The surface this nanobody covered was a patch of β-strand, flanked by loops and running out to a short helical stretch near the end of the target chain. It offered hydrophobic side chains in the middle, with acidic groups and exposed backbone around them. The target was a cyanophage baseplate Pam3 plug gp18 domain-containing protein from Enterobacterales.

The target sequence was: MTAIIPLEQQPNQSLTIRLDNARYEITLKTLTAELMAISIARDDVLLVQNQRAMPGLLLLPNHLASRYGNFMFVTTNDEYPYYTAFGVGHELHYIPASEL

The starting nanobody was: EVQLVESGGGLVQAGGFLRLSCELRGSTYSEFPMAWFRQAPGKEREFVAGMKRNAIYGEFVKGRFTISRDNAKSTVYLQMSSLKPEDTAIYFCARALYLTETTEASGYDYWGRGTQVTVSS

The two are predicted to dock like this:
């Protein structure tokens, strides 16, 4: 089922969350005053590391998402995701494979 | 499985009206853009209208068509008015798996089977 990842308004954070029978670790880091990086691991296997946080694109390559879900940043005006707006216009969505 | 199902096509006289519907089945996630394209025999698919947050229209539309959506029904509509014989085509619904809008057919990942619109003079 679709979920919004509960990100906090912190410049660097890591969280663990279970989604559709997998345990994900999601890490966000601030790179510049305008840009963040994201890392995603599933069941202790790193899928993406320090990837620039871009809006509107599925984050995982198709072969890594496979029969699992994927992630996408959704922002109000397609601006780059930034921690000061998490929960108030910048969201990280989990989209199960069945929705894709 | 995700599917797009068009309906509402038919035969109409020039100057007439039609409302096309495109139901997204198998998914309720509404953030991805959806669009209408059309294809006349022997021609390439042509962008008609697209919708994510705001509507975008092909140049030939000139205010005659309106795209809208009802997320509760997972449905996108194309309200067509002032129809001309040159609007005769198969109309296809499409869905992208990214949020950047495009008028290029190659930017869409899912396609319906289409619904025929025939405008007689």
């Amino acid at each position: 089922m679709t979920a919004i990842i509960p990100l906090e308004q912190q410049p660097n954070q890591s969280l663990t969350i279970r989604l559709d029978n997998a345990r994900y670790e999601i890490t966000l880091k601030t790179l510049t005053a305008e840009l963040m990086a994201i890392s995603i691991a599933r069941d202790d296997v790193l899928l993406v590391q320090n990837q620039r946080a871009m809006p509107g694109l599925l984050l995982l390559p198709n072969h890594l998402a496979s029969r699992y879900g994927n992630f996408m940043f959704v922002t109000t005006n397609d601006e780059y995701p930034y921690y000061t707006a998490f929960g108030v216009g910048h969201e990280l969505h989990y989209i199960p494979a069945s929705e894709l | 499985e995700v599917q797009l199902v068009e309906s509402g096509g038919g035969l109409v006289q020039a100057g007439g009206f039609l409302r096309l519907s495109c139901e997204l089945r198998g998914s309720t996630y509404s953030e991805f853009p959806m669009a209408w394209f059309r294809q006349a025999p022997g021609k390439e698919r042509e962008f008609v209208a697209g919708m994510k947050r705001n509507a975008i229209y092909g140049e030939f539309v000139k205010g005659r068509f309106t795209i809208s959506r009802d997320n509760a029904k997972s449905t996108v509509y194309l309200q067509m008015s002032s129809l001309k014989p040159e609007d005769t085509a198969i109309y296809f619904c499409a869905r992208a798996l990214y949020l950047t809008e495009t008028t290029e057919a190659s930017g869409y990942d899912y396609w319906g089977r289409g619904t025929q619109v025939t405008v007689s003079s």

All structures and binding outcomes here were computed, and none was measured. Residues were numbered sequentially along each chain, without an antibody numbering scheme.

In the starting model, the binder's CDR1 lay across the target's M72, H93 and I95 and reached E99. CDR2 met the target around D78, and CDR3 contacted G56, M72 and the chain's end at L100. Each mutant was built on, and compared with, the best design so far, called the reference.

The first mutant combined Y29→F and E31→L in CDR1 with A105→P in CDR3. Y29 had rested against the target's T2, M72, H93 and I95, hydrogen-bonding to H93 and, through its backbone, to E99. E31 had only grazed the target's V74 and H93, and A105 had made no lasting contact. Predicted binding was far weaker, and the nanobody could not be placed reliably. With three mutations together, none could be singled out.

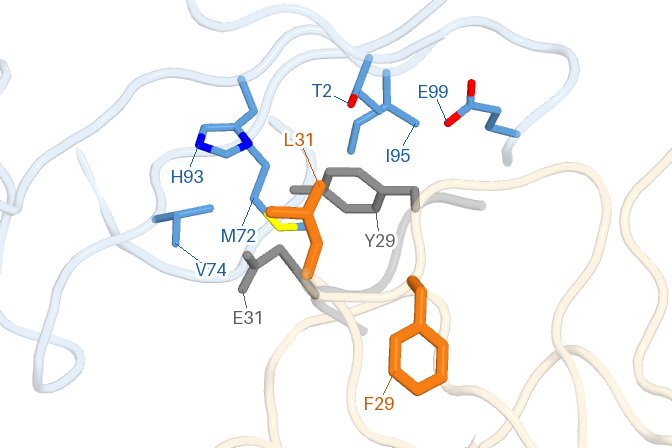
Y29→F and E31→L, with old side chains in gray, new ones in orange, and target T2, M72, V74, H93, I95 and E99 in blue. Dashes in these pictures mark polar contacts in a single prediction; some don't hold up in repeat predictions, and the text doesn't count them.

Next came E31→T, at that same lightly touching position, with L99→V in CDR3. L99 had leaned on the target's G56 and M72 and shared a backbone-to-backbone hydrogen bond with G56. The pair was computed to be highly unfavorable and gave no dependable structure. Valine, shorter and branched nearer the backbone, may have fallen short of M72, though the threonine could also have contributed.

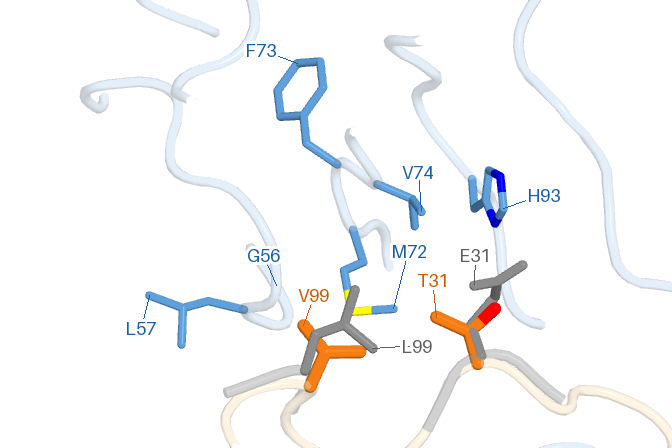
L99→V and E31→T near target G56, L57, M72, F73, V74 and H93.

T28→K changed a CDR1 residue whose backbone had hydrogen-bonded to the target's E99. It was predicted to be damaging. A lysine near a glutamate might have looked attractive, but the resulting complex was too uncertain to show a salt bridge or explain the loss.

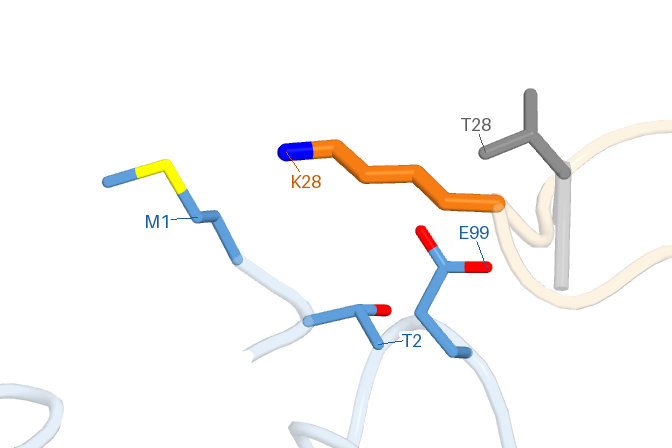
T28→K laid onto the reference pose, with target M1, T2 and E99.

F32→W was then paired with R95→H. In CDR1, F32 had nestled among the target's M72, I95 and L100, while R95 in CDR3 had hydrogen-bonded to the backbone of the target's E99. Predicted binding was much weaker, with no clear docking position. Tryptophan may have crowded the hydrophobic cluster, or histidine may have lacked arginine's reach.

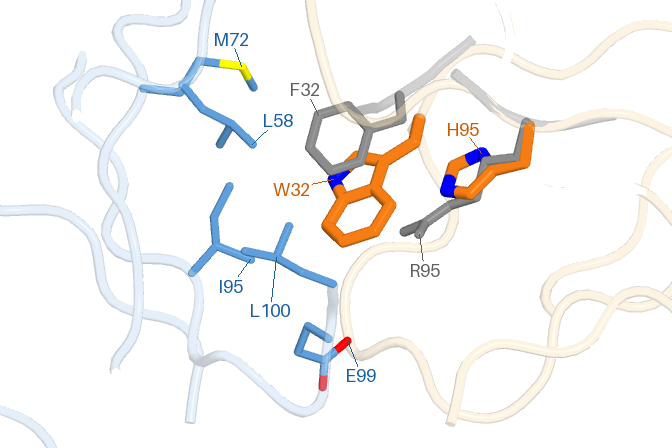
F32→W and R95→H overlaid on the reference pose, with target L58, M72, I95, E99 and L100.

Another mutant carried T28→V and F32→M, altering both the residue whose backbone held the target's E99 and the ring against M72, I95 and L100. This was predicted to be severely damaging, and its contacts could not be read with confidence. A flexible methionine perhaps filled the space less well than a flat ring, but the valine's effect could not be separated.

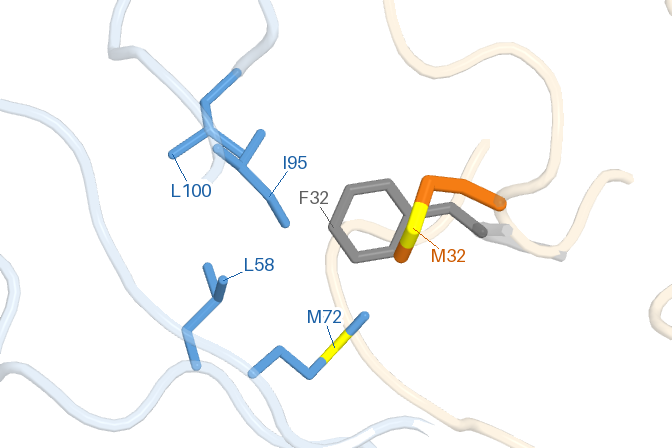
F32→M superimposed on the reference pose, beside target L58, M72, I95 and L100.

Y29→S and Y110→I replaced two tyrosines. Y29 had covered the strand surface around the target's H93, and Y110, in CDR3, had lain against the target's L100 and hydrogen-bonded to its backbone. The result was computed to be very unfavorable. No trustworthy arrangement emerged, plausibly because serine could not span the same surface and isoleucine had no hydroxyl to offer.

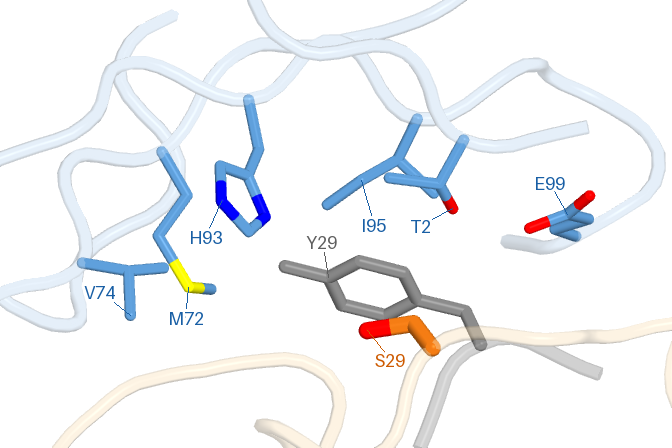
Y29→S among target T2, M72, V74, H93, I95 and E99.

Y29→T came alone, exchanging the ring that touched the target's T2, M72, H93 and I95 for a small side chain with its own hydroxyl. Predicted binding was far weaker, and the binder's position became uncertain. Here the loss belonged to position 29, where a hydroxyl apparently did little without the ring to pack and to carry it toward H93.

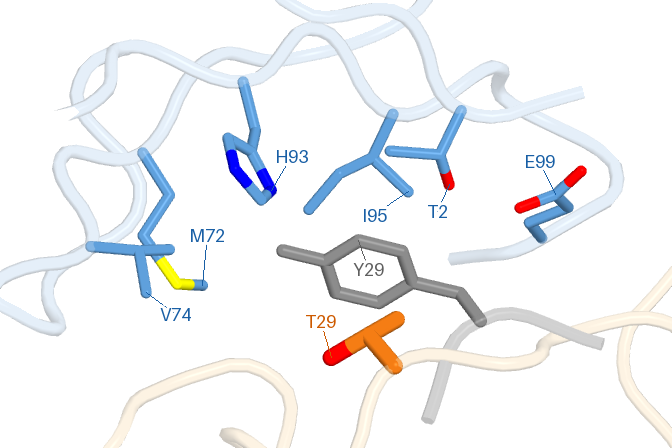
Y29→T facing target T2, M72, V74, H93, I95 and E99.

S27→N and K52→N involved the polar edges of the site. S27 in CDR1 had sat against the target's E99, hydrogen-bonding to both its backbone and its side chain, and K52 in CDR2 had formed a salt bridge with the target's D78. Together they were predicted to be highly damaging, leaving no well-defined complex. Neutral asparagine could not replace the lysine's charge, and it may also have fitted poorly where the small serine had been.

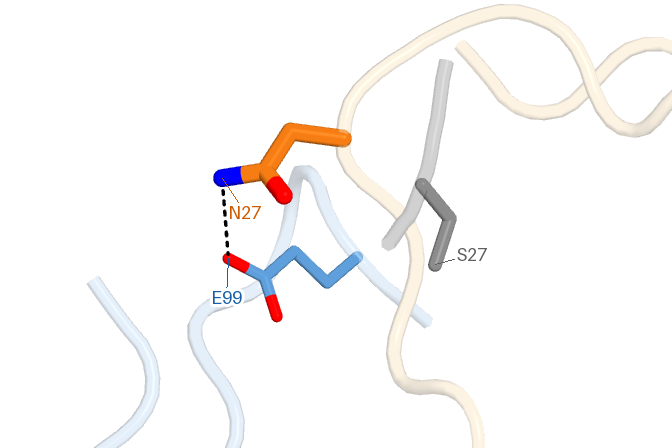
S27→N beside target E99.

The following mutant joined G26→V, Y29→W and Y110→I. G26 in CDR1 had just brushed the target's S98, Y29 had bonded to H93, and Y110 had held L100. The combination was computed to be strongly unfavorable, and the interface went unresolved. A bulkier ring, a stiffer loop without glycine, or a lost bond to L100 could each have been responsible.

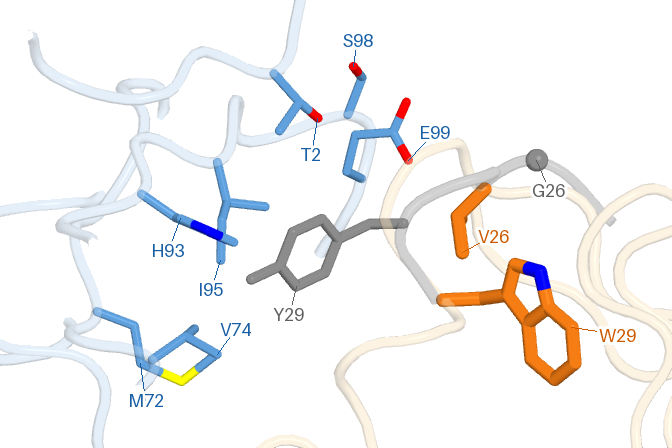
Y29→W and G26→V placed on the reference pose, with target T2, M72, V74, H93, I95, S98 and E99.

F32→W, K52→H and L99→I put one mutation in each CDR. The old residues had contacted, respectively, the target's hydrophobic cluster around I95, the charge of D78, and G56 with M72. Predicted binding was much weaker, without a credible bound geometry. Altered packing was one possible cause, and another was that histidine, mostly uncharged at neutral pH, made a poor partner for aspartate.

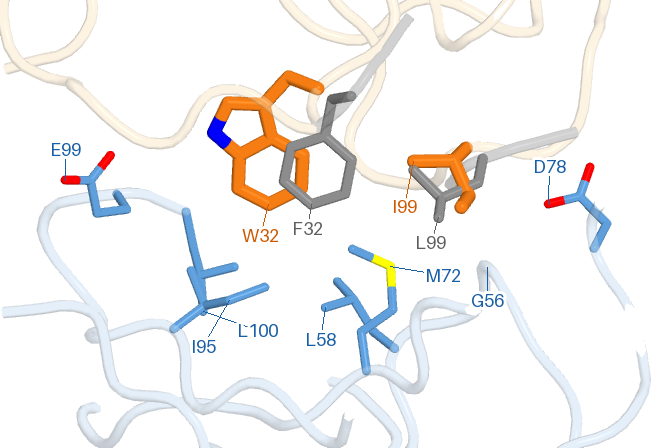
F32→W and L99→I with target G56, L58, M72, D78, I95, E99 and L100.

Y29→K put a long, charged side chain where the ring had met the target's M72, H93 and I95, close to E99. It was predicted to be severely damaging, and no new contacts could be assigned. As with threonine, the likely problem was losing both the ring's packing and its well-placed hydroxyl.

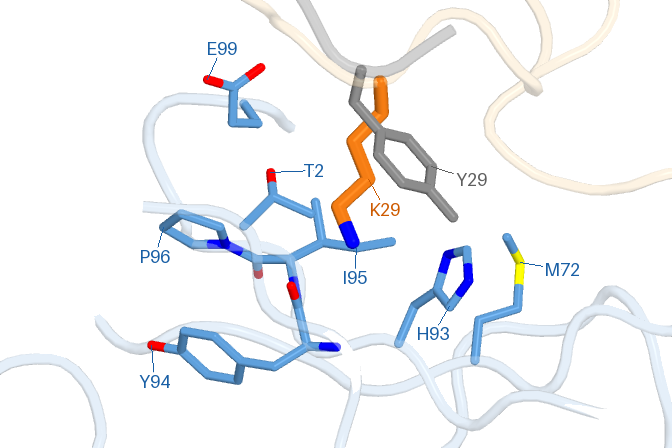
Y29→K laid onto the reference pose, with target T2, M72, H93, Y94, I95, P96 and E99.

E31→L was then made alone, at the CDR1 glutamate that had grazed the target's V74 and H93. It was predicted to be advantageous, and this mutant became the reference. The leucine settled against V74, although the binder's R53 lost its hydrogen bond to the backbone of the target's T75. A nonpolar side chain probably suited that valine better than a carboxylate had. The first mutant's loss therefore seemed to lie with its other mutations.

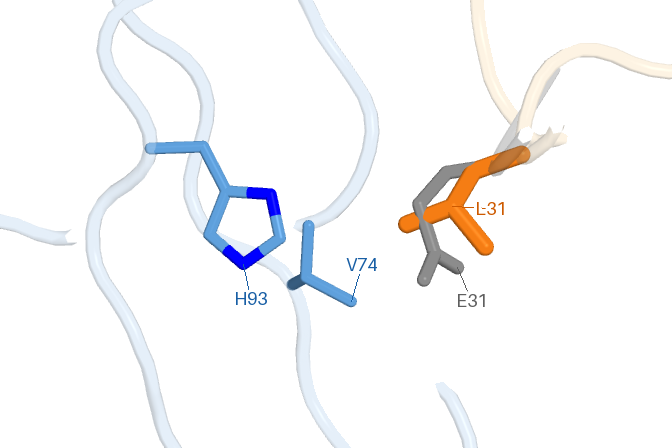
E31→L next to target V74 and H93.

With L31 in place, Y29→F removed only the hydroxyl from the tyrosine that lay on the target's T2, M72 and I95 and hydrogen-bonded to H93. Predicted binding was far weaker, and the nanobody had no reliable placement. Because phenylalanine kept the ring, this was the clearest sign that the hydroxyl mattered, presumably through its bond to H93.

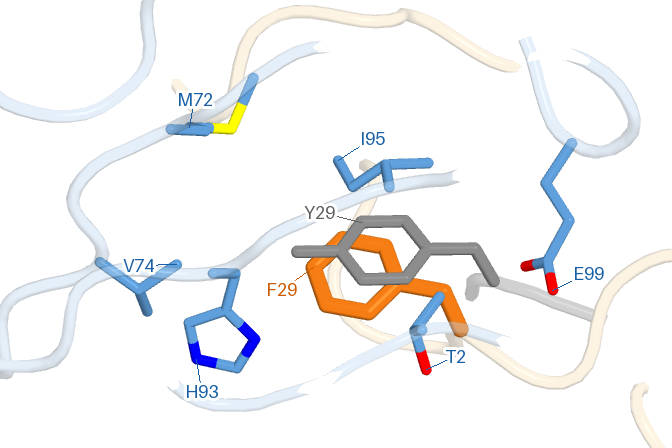
Y29→F surrounded by target T2, M72, V74, H93, I95 and E99.

L97→F enlarged a CDR3 residue that had made only glancing contact with the target's L58 and L100. The mutation was computed to be highly unfavorable. There were no dependable contacts to explain why, though the rigid ring may have lacked room or disturbed the shape of the loop.

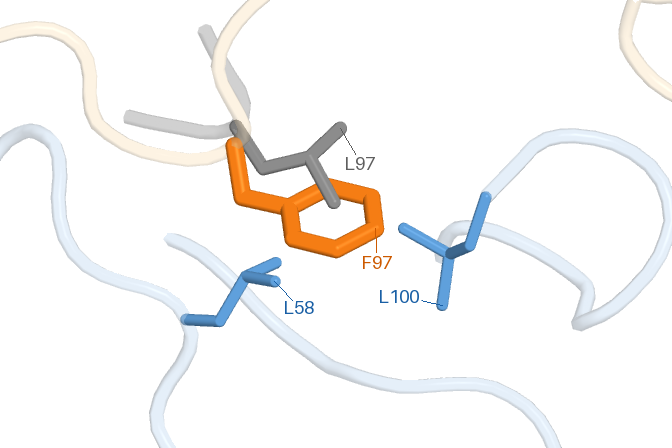
L97→F near target L58 and L100.

N54→K in CDR2 arrived with Y98→S in CDR3. N54 had had no consistent partner, while Y98 in the reference had rested on the target's L57. Predicted binding was stronger, and both mutations joined L31 in the reference. S98 hydrogen-bonded to the backbone of the target's G56, whereas K54 still made no regular contact. The new bond offered a plausible explanation, but the added positive charge might also have helped against an acidic surface.

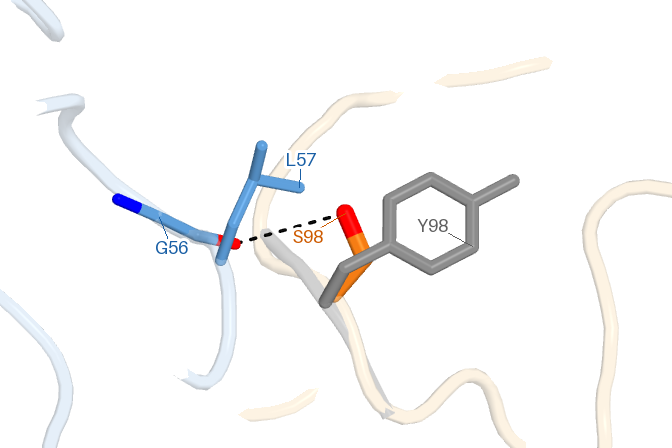
Y98→S alongside target G56 and L57.

Y29→F was next combined with E101→T and T102→G. Y29 had retained its packing and its bond to the target's H93, and neither CDR3 residue had touched the target steadily. This mutant was predicted to be very damaging, with an uncertain bound structure. The missing hydroxyl was the likeliest cause, since Y29→F alone had already produced a large loss.

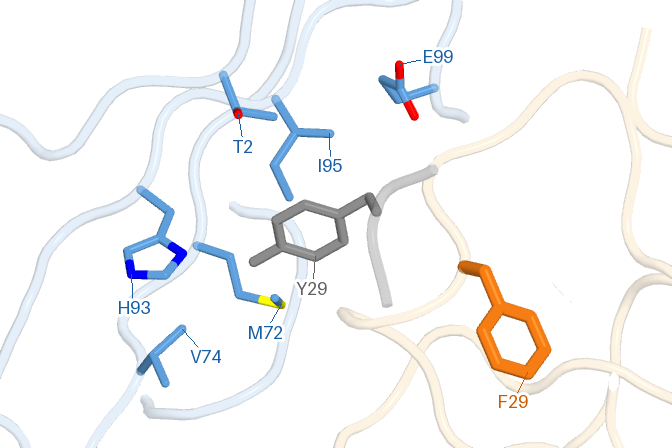
Y29→F overlaid on the reference pose, with target T2, M72, V74, H93, I95 and E99.

Then came K52→R, S98→Q and E101→T. K52 had paired with the target's D78, S98 had bonded to the backbone of G56, and E101 had lacked a stable contact. The set was computed to be favorable, and all three were carried into the reference. R52 kept the salt bridge, Q98 only skimmed the target's G56 and L57, and T101 found no steady partner. These contacts did not explain the gain, though they suggested that the serine's bond was dispensable. Arginine may have engaged D78 better, or removing a negative charge may have helped.

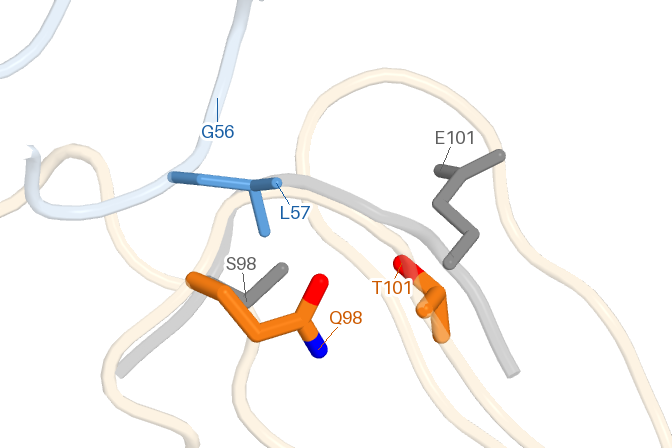
S98→Q and E101→T with target G56 and L57.

L31→W and L97→Y exchanged two leucines for aromatic residues. L31 had sat on the target's V74, and L97 had lightly touched L58 and L100. Predicted binding was much weaker, and no convincing complex formed in the model. Excess bulk was a reasonable inference, consistent with L97→F, although the tryptophan's share remained unknown.

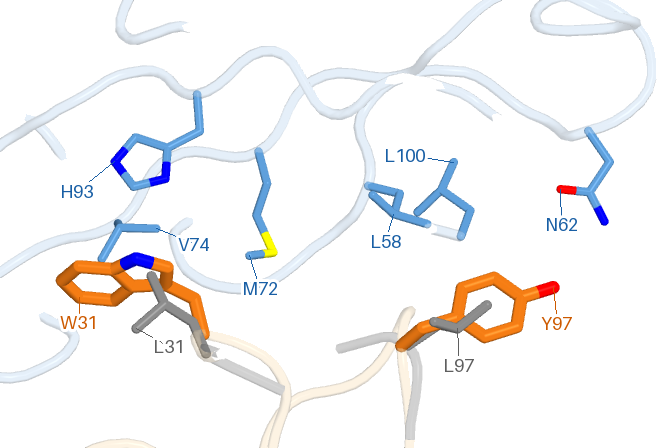
L31→W and L97→Y among target L58, N62, M72, V74, H93 and L100.

The best design overall thus carried E31→L, K52→R, N54→K, Y98→Q and E101→T. Its interface was modelled with confidence, and its predicted binding was far stronger than that of the starting nanobody.

Its sequence was: EVQLVESGGGLVQAGGFLRLSCELRGSTYSLFPMAWFRQAPGKEREFVAGMRRKAIYGEFVKGRFTISRDNAKSTVYLQMSSLKPEDTAIYFCARALQLTTTTEASGYDYWGRGTQVTVSS

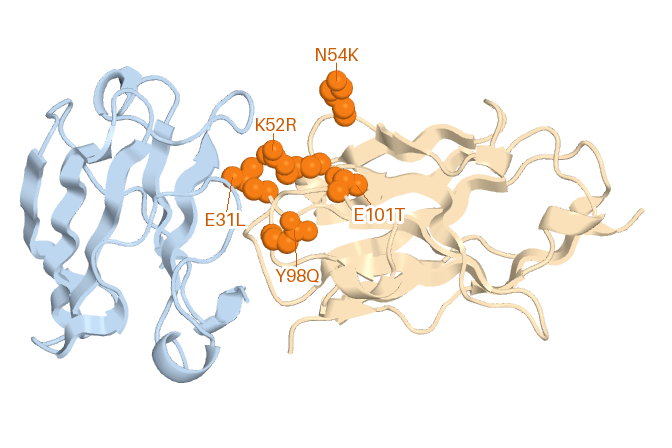
The whole final complex, with the target in pale blue, the binder in pale orange, and side chains that differ from the start as orange spheres.

What the predictions favored, then, was a closely fitted hydrophobic center bordered by polar contacts. Binder position 29 called for tyrosine, with its ring on the target's T2, M72 and I95 and its hydroxyl toward H93. Leucine at 31, against the target's V74, was the only gain traced to a single mutation. The binder's F32 and L99 completed that center, with the backbone of L99 bonded to the target's G56, although their replacements were only tried alongside other mutations.

Around the edge, the favored design held the target's E99 with S27, T28, the backbone of Y29 and R95, and the target's L100 with Y110. It kept a positive side chain at 52, arginine in place of lysine, opposite the target's D78, while R53 bonded to the backbone of T76 and, once again, T75. Binder position 98 appeared more permissive, accepting both serine and glutamine in improved mutants.

The predictions argued against replacing the binder's Y29, even with phenylalanine, and against lysine at 28 or aromatic bulk at 97. More tentatively, because those mutations came in groups, they also argued against reshaping F32 or L99, removing the charge at 52, or giving up the side chains that bonded to the end of the target chain.